# Nanobody edits against a bacterial IS200/IS605 family transposase

The starting design is a nanobody (VHH) of 121 residues, modelled against a bacterial transposase of the IS200/IS605 family. All structures and binding outcomes here come from computation, and none has been measured.

Target sequence: MDEQYIHEEHAVHHMLYHIIFCPKRRRKVLVGKVADRFEQIAREVAREHEWQIVELAVQPDHVHLFIQANPYTLPTDIPRLIKGRSSRFLREEFPFLAKMPSLWTRSTFYSTAGFVSQHTIQKYIERQSRS

Starting nanobody: QVQLVESGGGLVQAGGSLRLSCAASGFTFSDNSMYWYRQAPGKEREWVAAISGSSQFIRYADSVKGRFTISRDNAKNTVYLQMNSLKPEDTAVYYCNVKLLDEYAPTRNYWGQGTQVTVSA

Computed backbone of the complex, before any changes:
């Protein structure tokens, strides 16, 4: 964020995204070895695309991701790739996850704003319980 | 099988306009971002524009902002690039691209065959 934004006219432009997504029906499956493995997968995808994870908080029932990407990366690309790969590998590696109809809900919360209220985030997560 | 077929290229005078189309099949078009790239002779392929599945997010390379417009028609599985105020430096083969998840490797890029755009002075 620091030097690259200071040199914006002469540097590669980066976009910061706040992304939140939940396991299907907001199940509390992102714990222990599952959470550790998910984080490994997310960081691997980010490295492959040269995205910079600013913050990754893996909670039992949701993921909160702050991530910087180049201008051609659209905010929908990031969770699509992370959710897709993690769903495949986690369901193969942890058989109880394969019993779920899908690992993740279809929806994802996105924001390009620098601030998102805790209330807005909470309402999004609560809606995922029905999914 | 993923298939991307570009069309609409041609020869045009500087200042003119062209509209490129890319017909897509073999994947869920409306779920995926679509991209235009171009490659001039002797140069590396460069990104031109991107559009999200619902068209809510659109981005352009600095060199084309204000002149090019990307759009899509999800009912026709087609992405478009409207190119206005064309310059000789826009001369290139233009490629349609989609980036799909590969379970065992980094995300796979799929490309069309390209369509030639030539802008004469």

Residues are numbered sequentially along each chain, without an antibody numbering scheme.

The nanobody sits across a target loop and the helical stretch that follows it. Framework W47 rests on target P71 and Y72. In CDR2, A50 and R59 lie against target L74, F57 covers P75 and T76, and R59 also hydrogen bonds to target Y17. CDR1 supplies polar contacts, with S33 and Y35 bonding to target D77 and N32 to target R80. CDR3 follows the helix: the K99 backbone bonds to target R80, T107 meets L81, L101 lies over G84 and R85, and E103 reaches R88.

## 1. S33->G

Computed binding goes up sharply. Serine at this CDR1 position hydrogen bonds to target D77, whereas glycine has no side chain and only grazes target L74. The nanobody shifts: its Y35 and S52 settle against L74 and its L101 against D77, while R59 leaves L74 and L101 leaves target G84. Removing the side chain probably permits a better overall seating, worth more than the lost bond. G33 is carried forward.

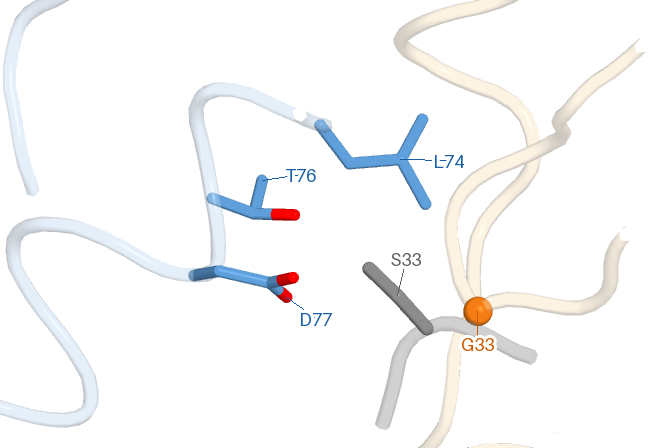
S33->G near target L74, T76 and D77, with the old side chain in gray, the new one in orange and target residues in blue. Here and below, any dashes link polar atoms that lie close in one sampled model; the text goes by what most predictions agree on, which may be fewer bonds.

## 2. S52->H and E103->R

Computed binding falls steeply, and the mutant has no reliably predicted placement on the target. In the best design so far, CDR2 S52 sits against target L74, while CDR3 E103 lies on target G84 and R85 and bonds to R85 through its backbone. Histidine may crowd the first site, and arginine brings positive charge to a helix already carrying R80, R85 and R88. Either could be responsible, and neither is kept.

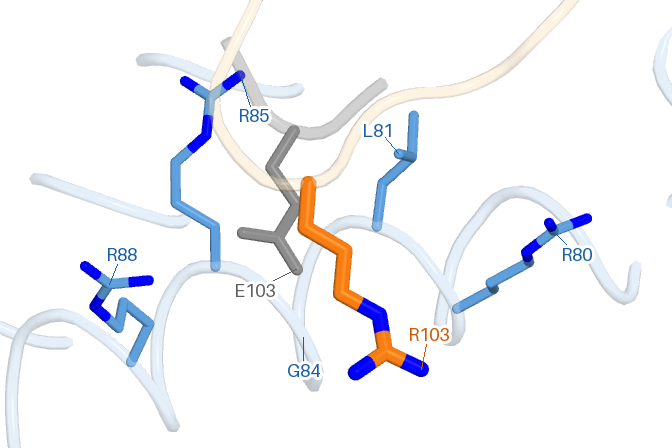
E103->R beside target R80, L81, G84, R85 and R88.

## 3. R59->F

This mutant takes computed binding a long way down. CDR2 R59 lies against target Y17 and hydrogen bonds to it. Phenylalanine cannot make that bond and instead rests on target L74 and P75, while nanobody S52 loses its contact with L74. A ring on these nonpolar residues looks chemically reasonable, so the contacts do not readily explain the size of the drop. R59 stays.

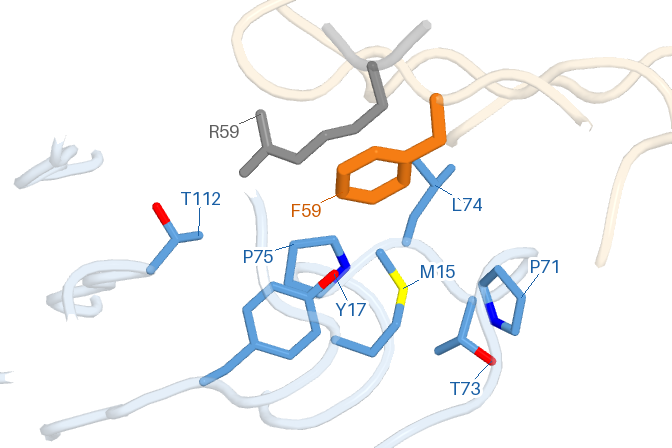
R59->F among target M15, Y17, P71, T73, L74, P75 and T112.

## 4. G33->S and Y104->G

Together, these edits bring a large drop in computed binding. Serine restores the CDR1 bond to target D77, and nanobody R59 returns to target L74, but Y35 and S52 come off L74 and F57 comes off target Y110. In CDR3, Y104 covers target R88 and F89 and bonds to R88; glycine leaves only a faint touch on F89.

Since the first edit reverses mutant 1, it probably accounts for at least part of the loss. The cost of removing the tyrosine cannot be separated out. Both edits are dropped.

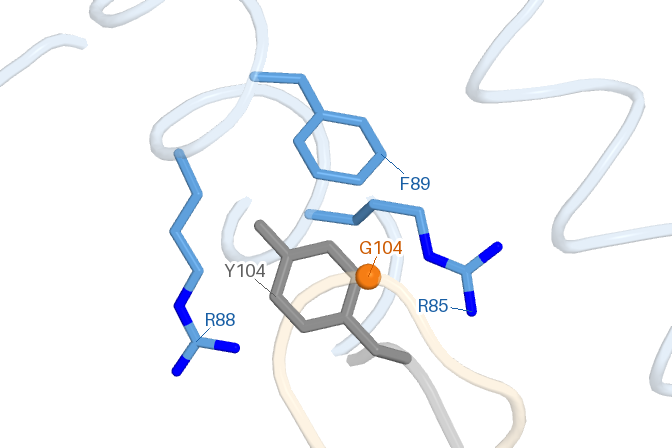
Y104->G next to target R85, R88 and F89.

## 5. N32->D

Computed binding holds about level. CDR1 N32 makes only marginal contact with target R80 in the best design so far, and aspartate forms a salt bridge with it. The charges are complementary, but the gain may be offset by the cost of taking water away from both groups. N32 is retained.

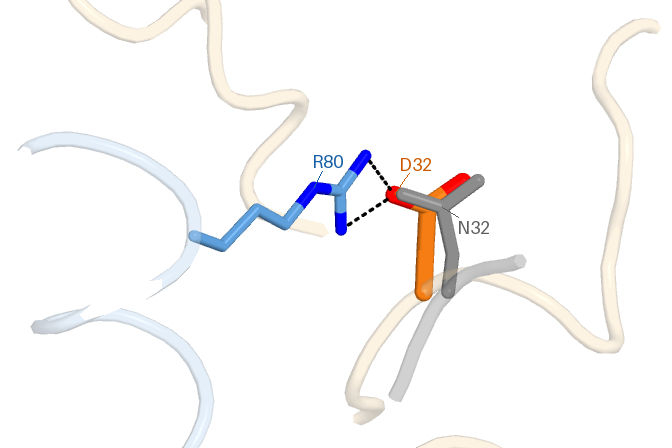
N32->D facing target R80.

## 6. T107->N

With this edit, computed binding goes down. CDR3 T107 only brushes target H49, while asparagine hydrogen bonds to it. Nanobody Y104 also gains a bond to target E92, and L101 loses contact with target D77. The extra bonds do not translate into a better prediction, and the contacts give no clear reason. Threonine's branched, partly nonpolar side chain may simply suit this spot better, and it stays.

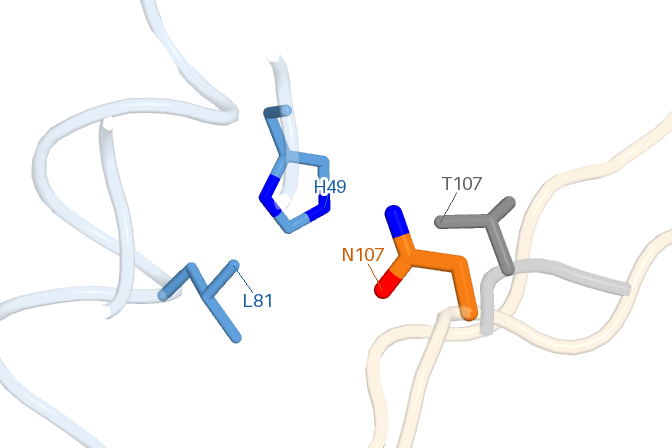
T107->N beside target H49 and L81.

## 7. L101->I

Isoleucine lowers computed binding. CDR3 L101 spans target D77, R80 and L81, whereas I101 reaches only the latter two. Nearby, nanobody E103 loses its contacts with target G84 and R85, including the backbone hydrogen bond. Isoleucine is the same size as leucine but branches closer to the backbone, which may change how the loop lies along the helix. Leucine is kept.

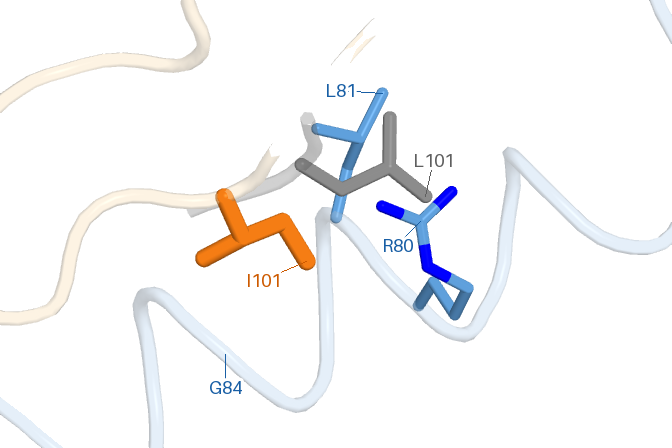
L101->I with target R80, L81 and G84, the old binder superimposed on the new pose.

## 8. P106->R

Computed binding goes up. The CDR3 proline has no consistent contact with the target, and arginine only skims target R85, so the benefit is probably indirect. Replacing proline frees the backbone and may let the loop settle differently.

Several contacts rearrange. Nanobody Y35 gains a hydrogen bond to the backbone of target L74, S52 moves from L74 to T76, and the K99 backbone bonds to target R80. The backbone bond from nanobody D31 to R80 is lost, as is the contact between L101 and target D77. This mutant becomes the best design so far.

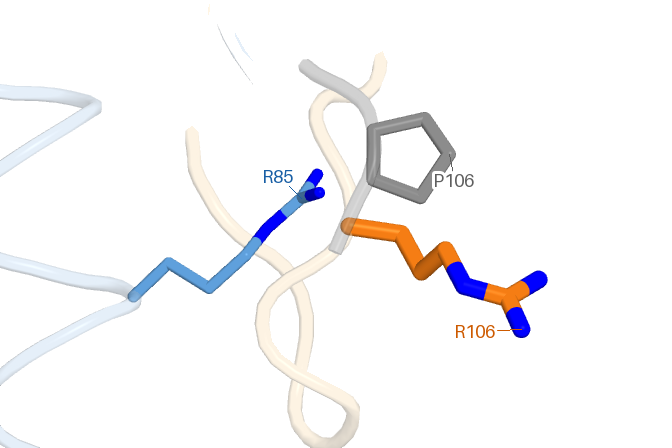
P106->R near target R85, the old binder superimposed on the new pose.

## 9. Y104->N

There is little change in computed binding. In the current pose, CDR3 Y104 is only loosely in touch with target R88 and F89, and the same holds for asparagine. The aromatic ring seems to contribute little in this arrangement of the loop. With nothing gained, Y104 remains.

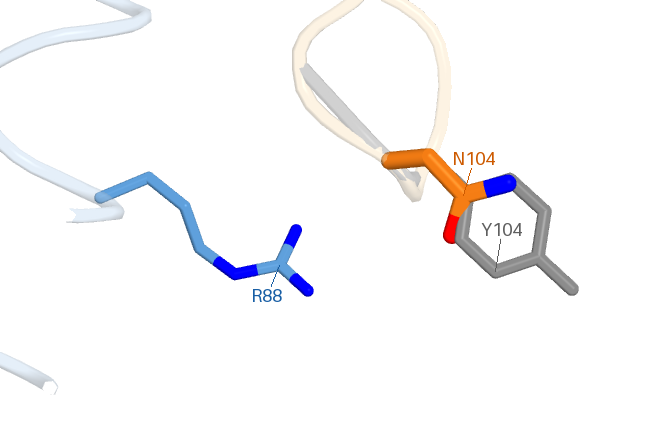
Y104->N alongside target R88.

## 10. S52->Q and E103->F

The pair sends computed binding far down. The local contacts persist: CDR2 Q52 rests on target T76 as serine does, and CDR3 F103 keeps the backbone bond that glutamate makes to target R88. The losses lie elsewhere, in the bonds from nanobody Y35 to the target L74 backbone and from the K99 backbone to target R80, and in the contact of F57 with target Y110.

As in mutant 2, position 52 grows and position 103 loses its negative charge, so the two effects remain entangled. Neither edit is adopted.

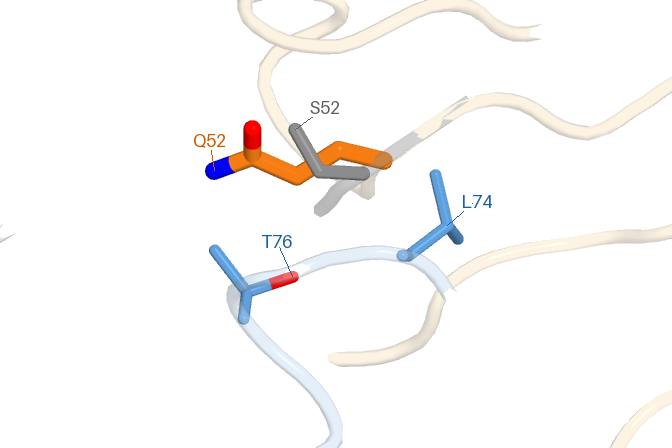
S52->Q next to target L74 and T76.

## 11. A105->L

Computed binding drops heavily. CDR3 A105 nestles against target R85, R88 and F89, and its backbone hydrogen bonds to R85. Leucine still touches both arginines but loses F89 and the bond. The likely explanation is that a methyl group lets the loop approach the helix closely, while a larger side chain holds it away. Alanine stays.

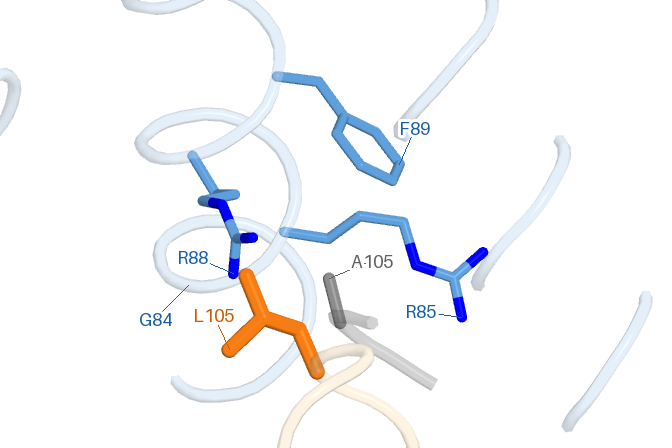
A105->L against target G84, R85, R88 and F89.

## 12. M34->I and R59->L

These edits raise computed binding. At CDR1 position 34, methionine and isoleucine alike have little contact with target L74; this side chain usually points into the core of a nanobody. In CDR2, R59 gives up its hydrogen bond to target Y17, and leucine lies against L74 instead.

The new nonpolar contact is a plausible source of the gain, but a change in core packing could also matter, and neither edit is tested alone. Both are carried into the best design so far.

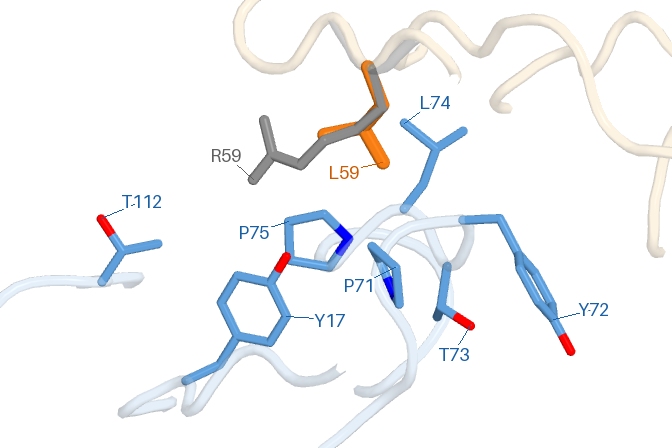
R59->L among target Y17, P71, Y72, T73, L74, P75 and T112.

## 13. L59->F

Computed binding is essentially unchanged. Leucine at this CDR2 position touches target L74, while phenylalanine spreads over T73, L74 and P75. Framework W47 loses contact with target P71, which may cancel the benefit.

The same phenylalanine fares badly in mutant 3, so the ring cannot be inherently too large. It now replaces leucine, in a nanobody that also has I34 and R106, and its effect appears to depend on that context. L59 is kept.

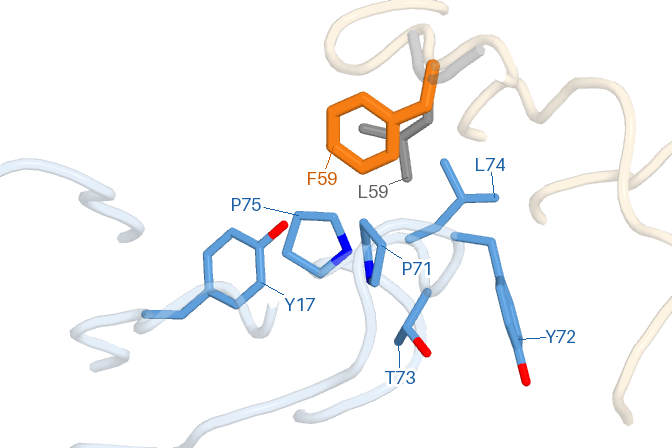
L59->F near target Y17, P71, Y72, T73, L74 and P75.

## 14. A50->F and L101->V

A steep fall in computed binding follows, with no dependable pose for the mutant. In the best design so far, CDR2 A50 sits directly against target L74, and CDR3 L101 against target L81 and G84. Phenylalanine may not fit where a methyl group already makes contact. Valine is shorter than leucine and shares the early branching of the isoleucine in mutant 7. Both edits could contribute, and both are discarded.

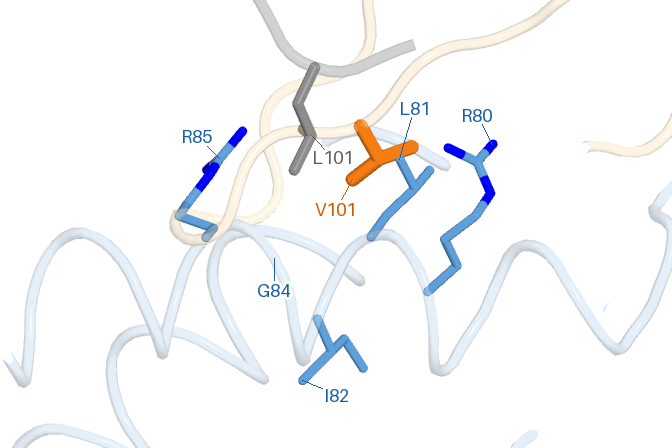
L101->V with target R80, L81, I82, G84 and R85, the mutant superimposed on the earlier design's pose.

## 15. N32->H

Histidine leaves computed binding about where it is. CDR1 N32 now lies against target R80 and hydrogen bonds to it, and H32 does both as well. Taken with mutant 5, this suggests that the position accepts several polar partners for the arginine. Asparagine remains.

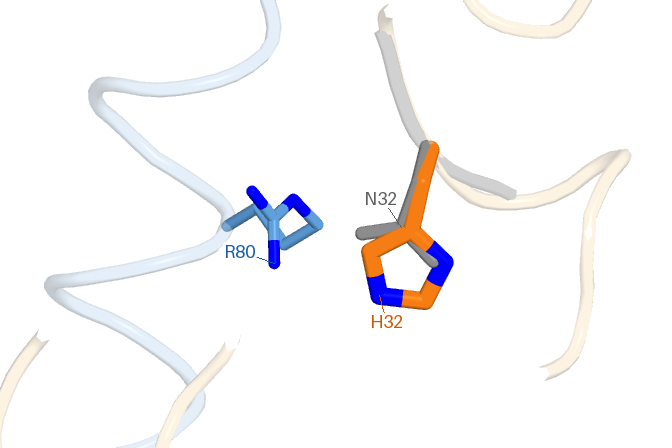
N32->H facing target R80.

## 16. Y35->D and I51->L

Computed binding goes down for this mutant. CDR1 Y35 lies against target L74 and D77 and hydrogen bonds to both, using the backbone in the case of L74. Aspartate loses these contacts and places a negative charge close to D77. CDR2 position 51 hardly meets L74 with either side chain, and framework W47 comes off target P71. The lost tyrosine and the charge repulsion are the likelier cause, although I51->L may play a part. Neither edit is kept.

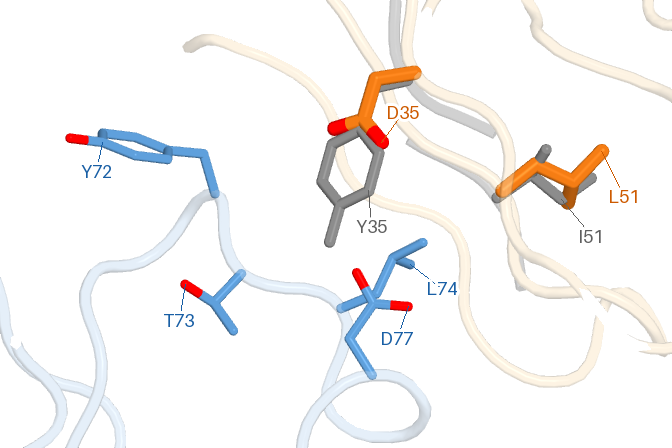
Y35->D and I51->L with target Y72, T73, L74 and D77.

## The final design

The best design overall is mutant 12, which carries S33->G, M34->I, R59->L and P106->R. Its computed binding is far above that of the starting design, and its interface is predicted with confidence.

Final nanobody: QVQLVESGGGLVQAGGSLRLSCAASGFTFSDNGIYWYRQAPGKEREWVAAISGSSQFILYADSVKGRFTISRDNAKNTVYLQMNSLKPEDTAVYYCNVKLLDEYARTRNYWGQGTQVTVSA

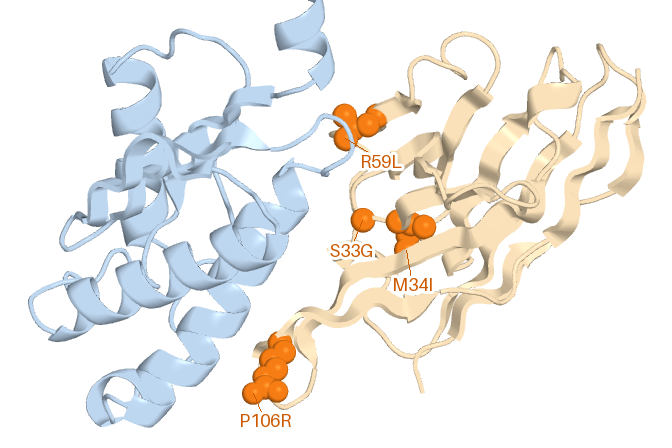
The whole final complex, with the target in pale blue, the nanobody in pale orange and the side chains that differ from the start as orange spheres.

## What this target wants from a binder

Around target P71 to T76, the predictions favor close, largely nonpolar packing. Nanobody W47 covers P71 and Y72, A50 and L59 meet L74, S52 touches T76, and F57 lies on P75, T76 and target Y110. Glycine is preferred to serine at position 33, and Y35 ties this patch to target D77. With I34 and R106 in the nanobody, leucine or phenylalanine serves at position 59.

Along the helix, the predictions favor a close-fitting CDR3, with L101 on target L81 and G84, a small A105 against R85, R88 and F89, and T107 on H49 and L81. The backbones of nanobody K99, E103 and A105 bond to target R80, R88 and R85, respectively. Arginine does better than proline at nanobody position 106. Nanobody D31 forms a salt bridge with the target's own R106, while positions 32 and 104 tolerate the polar substitutions tried.

The predictions argue against bulk at position 105, isoleucine at 101 and asparagine at 107. On the weaker evidence of paired edits, they also discourage larger side chains at 50 and 52, replacing E103, and negative charge beside target D77. An added hydrogen bond or salt bridge does not by itself improve computed binding here; the fit of the surrounding loops appears to matter more.